# Reading an antibody interface, mutation by mutation

Our target is 6-phosphogluconolactonase from Gammaproteobacteria: MKQTVYTASPESQQIHVWSLEADGKLTLVQVVDAPGQVQPMVVSPNKEFLYVGVRPEFRVLAYRITPDNGALTFAGEAALPGSPTHISTDRHGRFVFSASYNQGCVSVTPLHDGLPGENHHRGGRAGRLPLGQYLPG

Our starting binder is an antibody Fv, numbered sequentially along each chain, with H: marking heavy-chain residues, L: marking light-chain residues, and target residues left unprefixed: VH: QITLKESGPTLVKPTQTLTLTCTFSGFSDETEFVRDSWIRQPPGKALEWLASIYDLGMGTNNPSLKSRLTVTKDTSKNQVVLTMTNMDPVDTATYYCARKDLKARSSRPLEVWGQGTLVTVSS VL: DIQMTQSPSSLSTSVGDRVTITCRASQGVYHMVAWYQQKPGKAPKLLIYAADNQASGVASRFSGSGSGTDFTFTISSLQPEDVATYFCQQHFTEFWTFGQGTKLEIK

Computed backbone of the complex, before any changes:
């Protein structure tokens, strides 16, 4: 069974797309040039999208995943209120949550058919919500 | 230091399949960390990206030409091969191969180009 | 796909003049625009990438700026050897697209 592995290189501003063979060998499928330093990434629950956080212009980017080989095509974006250090989704793929350690905040970005909409910043310290938990709503 | 050279037929009849070879040579020949691309330019017109190939595996084709294009890479021969089916007079162009070094910063696209080869499609 | 529209299509000016060429993307491409010089019968040569970075060995008179959808390429003081056609390219998406070119001539 082939698997797709995504790795981020913040320094080179790249996402590498790999095919993982049954014997553990990685074959390069694609290199995606990002508009900034990529750090956190999450695959949508239905595996149709990859969401990535970038800086210094704080954004979440959405890439559509090609089912056959895992290749990425840019599909959309939303601005974030702070540097994304961790991102996650809800179980049903309706939201992307981002946490910013530097700003001590979390934010919610709604998804419409997997594509990011206008971000809803929730403000406040990250200590109110444990890191990695999504916000209600 | 690295050089690219396109080779193949310069005259092709309509409906025929074009096969072009890009041969790369020179100092520091690291084929695993590059994106090799085919770009064409009709006389007096804009450049058009056709296809790219990464490391030993997967390529990406221009969606408008996707079904007509095949790109393959043979690292043992230092070659990247473009095959383009069902040629038409509108495909008359200078065909270039070009290389992006993936070890450089991600924002540096096509730094090394071949000299190009004119392919005329005519009956 | 992302269309790149250059302006002007041609330009005639004098040695020593400042030259400005613009490029507009049909949608946002961040800073990820490159500029190429192409002389007749030759392959394109990369001059500028990521909107404002000079490629290796490129003269300091060549510069670029912009982000989002609007980009500018500048030659600060035109030299005789700069007669060429100049192209912009977005390199944000995997599906690279180029501007139609600006032919630069000396009066």
């Amino acid at each position: 069974m082939k698997q797709t592995v995504y790795t981020a290189s913040p320094e080179s501003q790249q996402i590498h797309v790999w095919s993982l063979e049954a014997d553990g060998k990685l074959t390069l499928v694609q290199v995606v040039d990002a508009p900034g330093q990529v750090q956190p990434m999450v695959v949508s629950p239905n595996k149709e999208f990859l969401y990535v956080g970038v800086r210094p212009e704080f954004r979440v980017l959405a890439y559509r995943i090609t089912p056959d080989n895992g290749a990425l095509t840019f599909a959309g974006e939303a601005a974030l209120p702070g540097s994304p250090t961790h991102i996650s989704t809800d179980r049903h793929g309706r939201f992307v949550f981002s946490a910013s350690y530097n700003q001590g905040c979390v934010s919610v970005t709604p998804l419409h058919d997997g594509l990011p909409g206008e971000n809803h910043h929730r403000g406040g310290r990250a200590g109110r919500l444990p890191l990695g938990q999504y916000l209600p709503g | 230091q690295i050089t690219l050279k396109e080779s193949g037929p310069t005259l092709v009849k309509p409906t025929q399949t074009l096969t072009l070879t890009c041969t790369f040579s020179g100092f520091s020949d690291e084929t695993e960390f590059v994106r090799d691309s085919w770009i064409r330019q009709p006389p007096g017109k804009a450049l058009e990206w056709l296809a790219s190939i990464y490391d030993l595996g997967m390529g990406t084709n221009n969606p408008s030409l996707k079904s007509r294009l095949t790109v393959t890479k043979d690292t043992s021969k230092n070659q990247v091969v473009l095959t383009m089916t069902n040629m038409d007079p509108v495909d008359t162009a200078t065909y270039y191969c070009a290389r992006k070094d993936l070890k450089a910063r991600s924002s540096r696209p096509l730094e090394v180009w071949g000299q190009g080869t004119l392919v005329t499609v005519s009956s | 796909d992302i269309q790149m529209t250059q302006s002007p299509s041609s330009l005639s000016t004098s040695v020593g003049d400042r030259v400005t060429i613009t490029c507009r993307a049909s949608q946002g491409v961040y800073h990820m625009v490159a500029w190429y010089q192409q002389k007749p019968g030759k392959a394109p040569k990369l001059l500028i990438y990521a909107a404002d970075n000079q490629a290796s060995g490129v003269a300091s008179r060549f510069s670029g700026s912009g982000s989002g959808t609007d980009f500018t390429f500048t030659i600060s003081s035109l030299q005789p050897e700069d007669v060429a056609t100049y192209f912009c390219q977005q390199h944000f998406t995997e599906f690279w697209t180029f501007g139609q070119g600006t032919k630069l001539e000396i009066k």

Every structure and outcome here comes from comparing computed models of the complex, and none is measured.

## 1. L:Tyr30 to Leu

Let's talk about L:Tyr30 to Leu, in CDR-L1. It badly hurts predicted binding compared with the start, our first reference. The tyrosine lies against Pro35, Arg59 and Glu77, and hydrogen bonds to that glutamate. With leucine, the antibody can't be placed reliably on the target. Proline and arginine often pair well with flat rings, so the missing ring may be the problem.

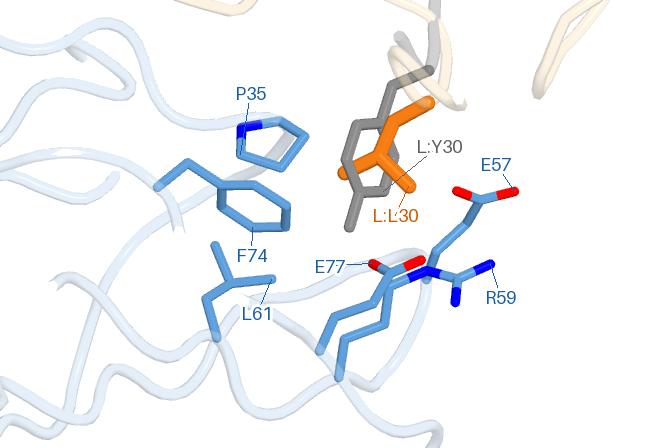
L:Tyr30 to Leu, with the old side chain gray, the new one orange, and target residues including Pro35, Arg59 and Glu77 blue. Dashes in these pictures mark polar contacts in a single prediction; the discussion ignores those that don't recur across predictions.

## 2. H:Tyr54 to Phe

With H:Tyr54 to Phe, in CDR-H2, predicted binding comes out far weaker than for the reference. The tyrosine rests on Gln30, while the variant has no trustworthy binding position. We've removed only a hydroxyl, and we see no hydrogen bond from it to the target, so the contacts don't explain the loss.

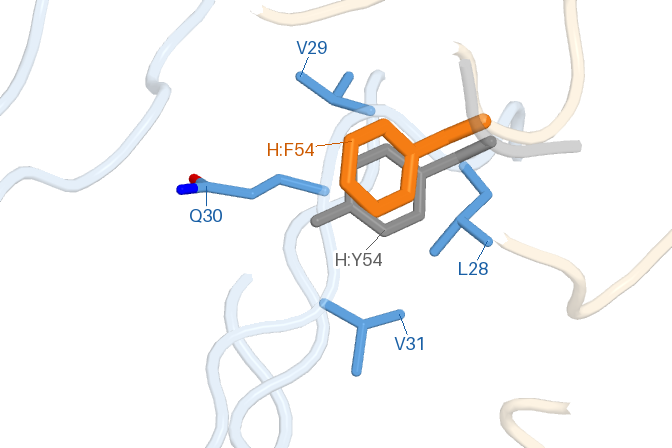
H:Tyr54 to Phe, overlaid on the reference pose beside target Leu28 through Val31.

## 3. H:Tyr54 to Asp and L:Phe92 to Tyr

What happens with H:Tyr54 to Asp and L:Phe92 to Tyr is that predicted binding drops sharply. In the reference, H:Tyr54 meets Gln30, and L:Phe92, in CDR-L3, sits against Pro35 and Phe74. The new complex is too uncertain to read. Trading a ring for a charge could hurt, as could adding a hydroxyl to a nonpolar contact, and we can't separate the two.

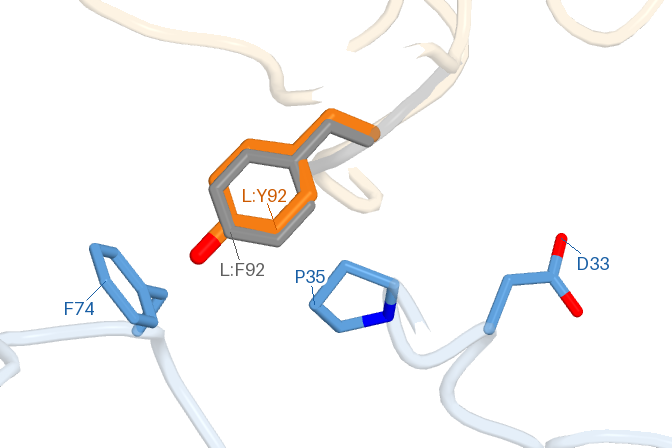
L:Phe92 to Tyr, overlaid on the reference pose near target Asp33, Pro35 and Phe74.

## 4. H:Asp55 to Phe and L:Tyr30 to Phe

With H:Asp55 to Phe and L:Tyr30 to Phe, the antibody is predicted to bind more tightly. L:Phe30 gives up the hydrogen bond to Glu77 but still covers Pro35, Arg59 and Glu77, so the hydroxyl looks dispensable. In CDR-H2, H:Asp55 only grazes Leu28, and its replacement finds no consistent partner, although H:Phe33 now meets Trp18. We can't credit either mutation alone, and both go into the new reference.

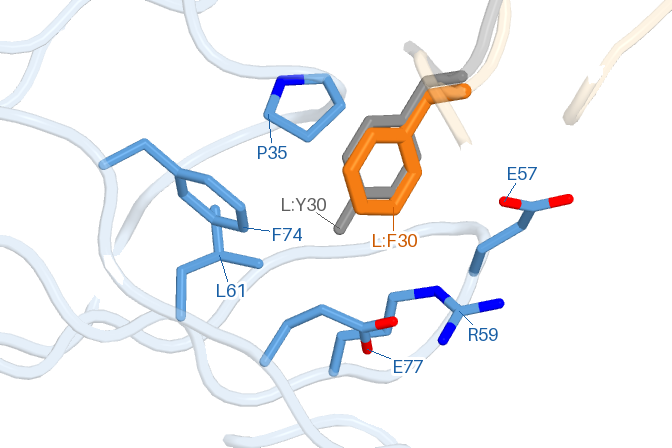
L:Tyr30 to Phe, with target Pro35, Arg59, Phe74 and Glu77.

## 5. H:Glu32 to Met and L:Phe30 to Trp

Let's take H:Glu32 to Met together with L:Phe30 to Trp. The pair hurts predicted binding. In CDR-H1, methionine brushes Leu28 just as glutamate does. Tryptophan keeps the phenylalanine's partners, reaches Glu57 and hydrogen bonds to Glu77. Notice that the contacts look richer, so they don't account for the decline. We keep neither mutation.

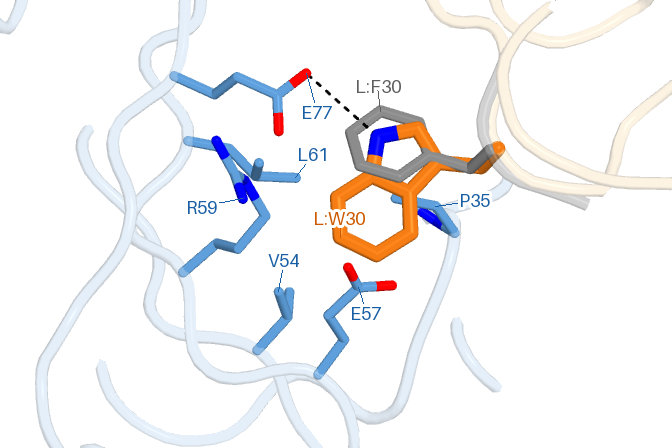
L:Phe30 to Trp, with target Pro35, Glu57, Arg59 and Glu77.

## 6. L:Phe92 to Thr and L:Glu94 to Leu

With L:Phe92 to Thr and L:Glu94 to Leu, both in CDR-L3, computed binding comes out far below the reference, and no dependable pose emerges. Threonine offers much less surface to Pro35 and Phe74 than the ring does, and leucine's side chain can't reproduce the glutamate's hydrogen bond to Gln30. Either loss could be responsible.

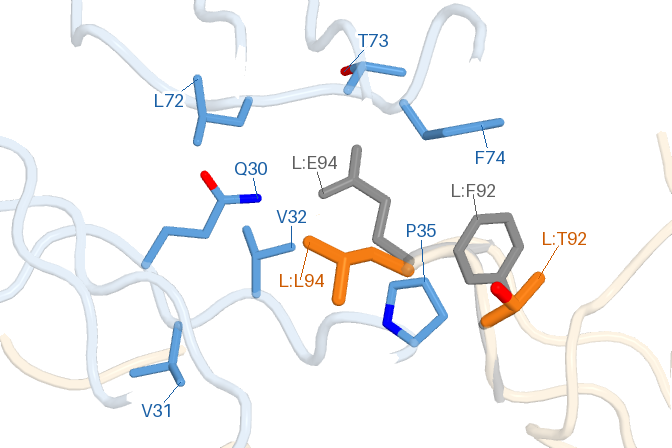
L:Phe92 to Thr and L:Glu94 to Leu, overlaid on the reference pose near target Gln30, Pro35 and Phe74.

## 7. H:Thr60 to Lys

What happens with H:Thr60 to Lys is that predicted binding goes up. This CDR-H2 threonine has no regular contact with the target, whereas the longer lysine just reaches Val29 and Gln30. The antibody also shifts. H:Phe55 settles onto Leu28, and H:Leu56 onto Trp18 and Leu28, while H:Phe33 leaves those residues and H:Tyr54 leaves Gln30. The gain may owe as much to this reseating as to the lysine's own contacts. This design becomes the reference.

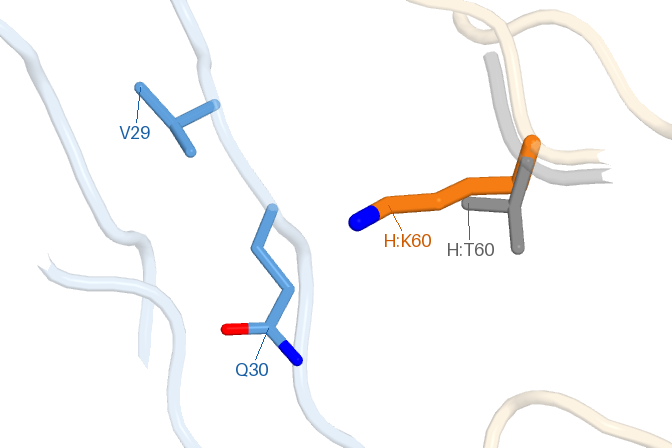
H:Thr60 to Lys beside target Val29 and Gln30, with the previous binder overlaid on the new pose.

## 8. L:Phe95 to Thr

With L:Phe95 to Thr, the modelled antibody appears to bind less tightly. Neither side chain holds a consistent target contact from this CDR-L3 position, so we look elsewhere. H:Phe55 and H:Leu56 lose their hold on the patch formed by Trp18 and Leu28. Meanwhile H:Phe33 returns to Trp18, H:Tyr54 returns to Gln30, and H:Leu102 meets Val31. Perhaps the ring supports the heavy chain's placement indirectly. We keep it.

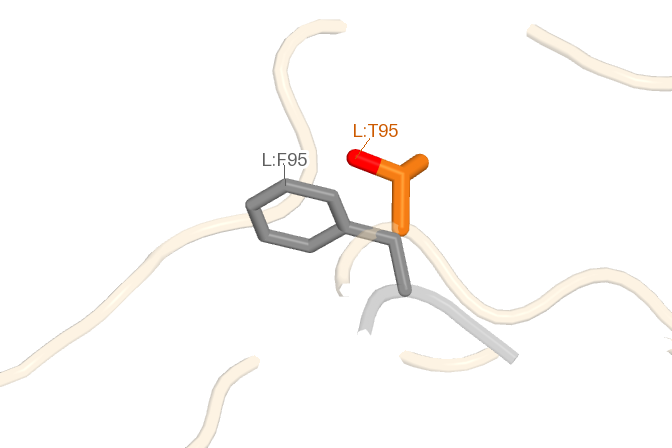
L:Phe95 to Thr, with no target residue close enough to draw.

## 9. H:Arg105 to Lys and L:Phe92 to Gly

Let's turn to H:Arg105 to Lys with L:Phe92 to Gly. This greatly weakens predicted binding and leaves the pose unresolved. The arginine, in CDR-H3, only skims Glu11, and lysine preserves its charge. Glycine removes the whole ring that lies against Phe74 and makes the backbone more flexible. That makes glycine the likelier cause, though this design doesn't isolate it.

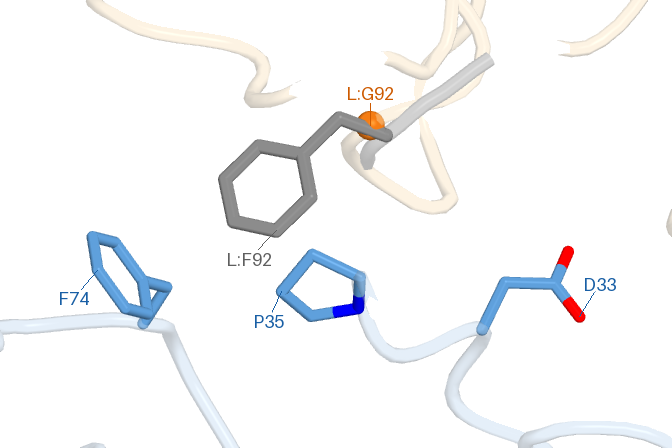
L:Phe92 to Gly, overlaid on the reference pose near target Asp33, Pro35 and Phe74.

## 10. L:Met32 to His

With L:Met32 to His, predicted binding comes out much weaker than for the reference. This CDR-L1 methionine lies along Asp33, Ala34 and Pro35. With histidine, we have no credible complex to inspect. A flexible, nonpolar chain can plausibly follow that stretch in a way that a rigid, polar ring cannot.

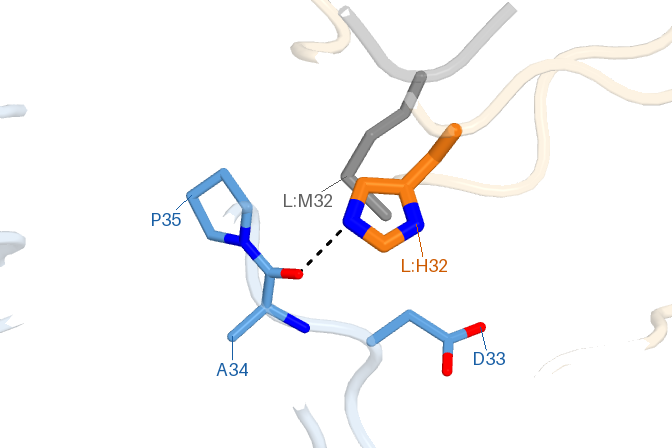
L:Met32 to His, with target Asp33, Ala34 and Pro35.

## 11. H:Arg105 to Asn

What happens with H:Arg105 to Asn is that computed binding rises. The position itself just swaps a glancing contact with Glu11 for one with Gln13. Next door, however, H:Ser106 gains a hydrogen bond to the backbone of Ser12, and farther off H:Phe55 picks up Val31. In exchange, H:Leu56 leaves Leu28 and L:Glu94 loses its bond to Gln30. The shorter, neutral residue may let CDR-H3 sit better. We carry it forward as the reference.

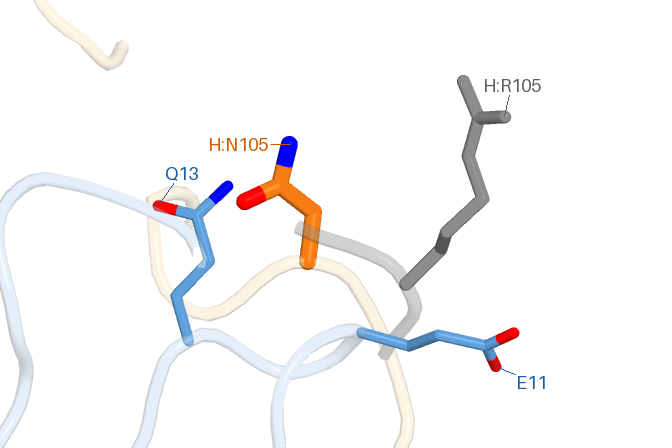
H:Arg105 to Asn, with target Glu11 and Gln13.

## 12. H:Ser106 to Gly

With H:Ser106 to Gly, the antibody is expected to bind far less tightly. The serine bonds to the Ser12 backbone and leans on Asp33. Glycine makes only faint contact along Gln30 through Asp33, the pose moves, and H:Phe55 comes off Val31. This suggests that the small serine side chain helps pin CDR-H3 in place, and it stays.

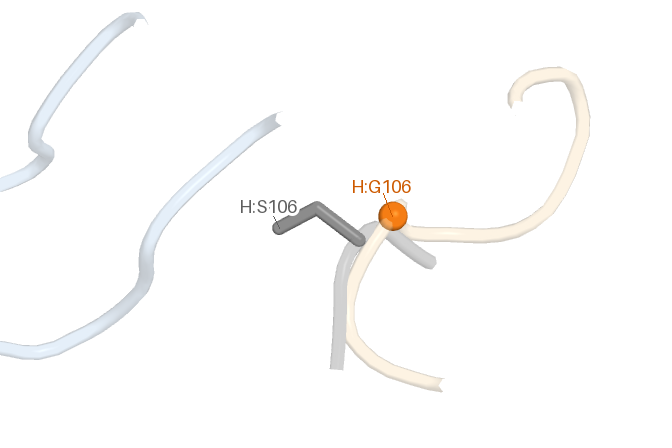
H:Ser106 to Gly, with the previous binder overlaid on the new pose and no target residue near enough to draw.

## 13. H:Tyr54 to Phe

Let's revisit H:Tyr54 to Phe, now on the current reference. It severely hurts predicted binding. The tyrosine here rests on Val31, but the phenylalanine ends up against Gln13, Asp33, Ala34 and Pro35, in a different pose altogether. Removing this hydroxyl has now been costly in two backgrounds. It may help shape or orient the loop, though the contacts don't show how.

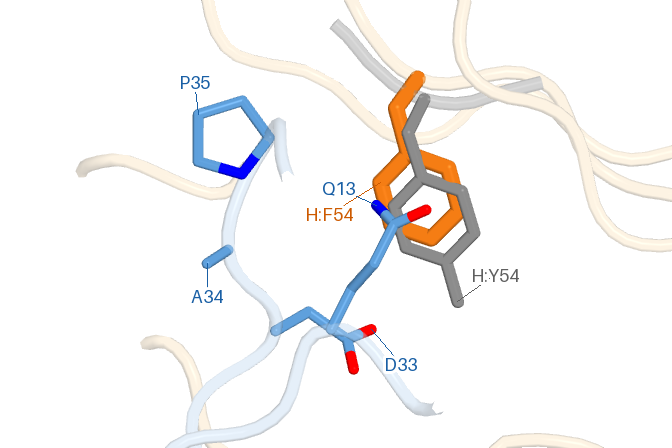
H:Tyr54 to Phe near target Gln13, Asp33, Ala34 and Pro35, with the previous binder overlaid on the new pose.

## 14. H:Phe55 to Met and L:Phe30 to Leu

With H:Phe55 to Met and L:Phe30 to Leu, modelled binding comes out far weaker, with no convincing placement on the target. We lose the heavy-chain ring on Leu28 and Val31, and the light-chain ring among Pro35, Arg59, Phe74 and Glu77. Design 1 suggests that the leucine could be enough to do this, so the methionine's effect remains open.

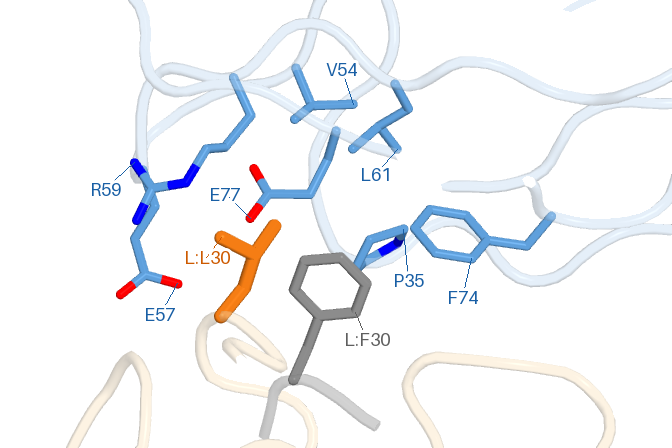
L:Phe30 to Leu, with target Pro35, Arg59, Phe74 and Glu77.

## 15. L:Phe30 to Asn

What happens with L:Phe30 to Asn is that predicted binding falls steeply, and the pose becomes uncertain. Asparagine could in principle hydrogen bond to Arg59 or Glu77, but it lacks the broad face that also reaches Pro35 and Phe74. Together with the leucine results, this points to a site that prefers an aromatic ring.

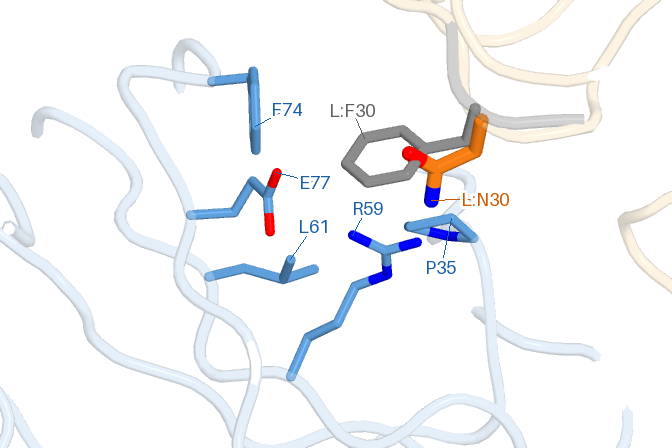
L:Phe30 to Asn, overlaid on the reference pose near target Pro35, Arg59, Phe74 and Glu77.

## 16. L:Phe92 to Leu

With L:Phe92 to Leu, the antibody is predicted to bind less tightly than the reference. Phenylalanine sits against the target's Phe74, whereas leucine only grazes Phe74 and Asp33. Leucine is still hydrophobic, so we can infer that the ring's shape and reach matter here too.

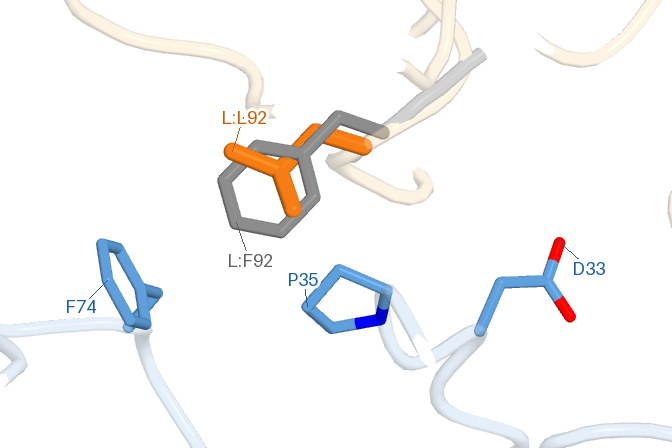
L:Phe92 to Leu, with target Asp33, Pro35 and Phe74.

## What this target wants

Our best overall is design 11, which carries H:Asp55 to Phe, H:Thr60 to Lys, H:Arg105 to Asn and L:Tyr30 to Phe. Its interface is modelled with confidence, and its predicted binding is far better than the start's.

Here is its sequence: VH: QITLKESGPTLVKPTQTLTLTCTFSGFSDETEFVRDSWIRQPPGKALEWLASIYFLGMGKNNPSLKSRLTVTKDTSKNQVVLTMTNMDPVDTATYYCARKDLKANSSRPLEVWGQGTLVTVSS VL: DIQMTQSPSSLSTSVGDRVTITCRASQGVFHMVAWYQQKPGKAPKLLIYAADNQASGVASRFSGSGSGTDFTFTISSLQPEDVATYFCQQHFTEFWTFGQGTKLEIK

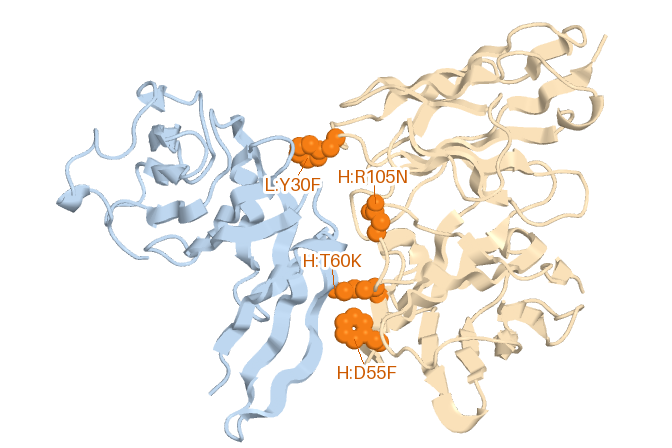
The whole final complex, with the target pale blue, the binder pale orange, and side chains that differ from the start as orange spheres.

On the light chain, the predictions favor well-fitted nonpolar side chains around the target's Pro35 and Phe74. That means aromatic rings at L:Phe30 and L:Phe92, and flexible L:Met32 along Asp33 through Pro35.

In CDR-H2, they favor a largely hydrophobic surface facing Trp18 and the strand from Leu28 to Val31, supplied by H:Tyr54, H:Phe55, H:Leu56 and H:Met58. Beside them, the long H:Lys60 hydrogen bonds to the Val29 backbone in the final model. In CDR-H3, they favor short, polar H:Asn105 and H:Ser106, with the serine bonding to the Ser12 backbone. The salt bridge from H:Lys100 to Asp33 and the backbone hydrogen bond from H:Leu102 to Gln14 also belong to this interface, though no mutation here tests them.

The predictions argue against replacing L:Phe30 or L:Phe92 with smaller, nonaromatic residues, putting histidine in place of L:Met32, removing the hydroxyl of H:Tyr54, or cutting H:Ser106 back to glycine. They also favor keeping the ring of L:Phe95, which seems to matter even without a lasting contact of its own.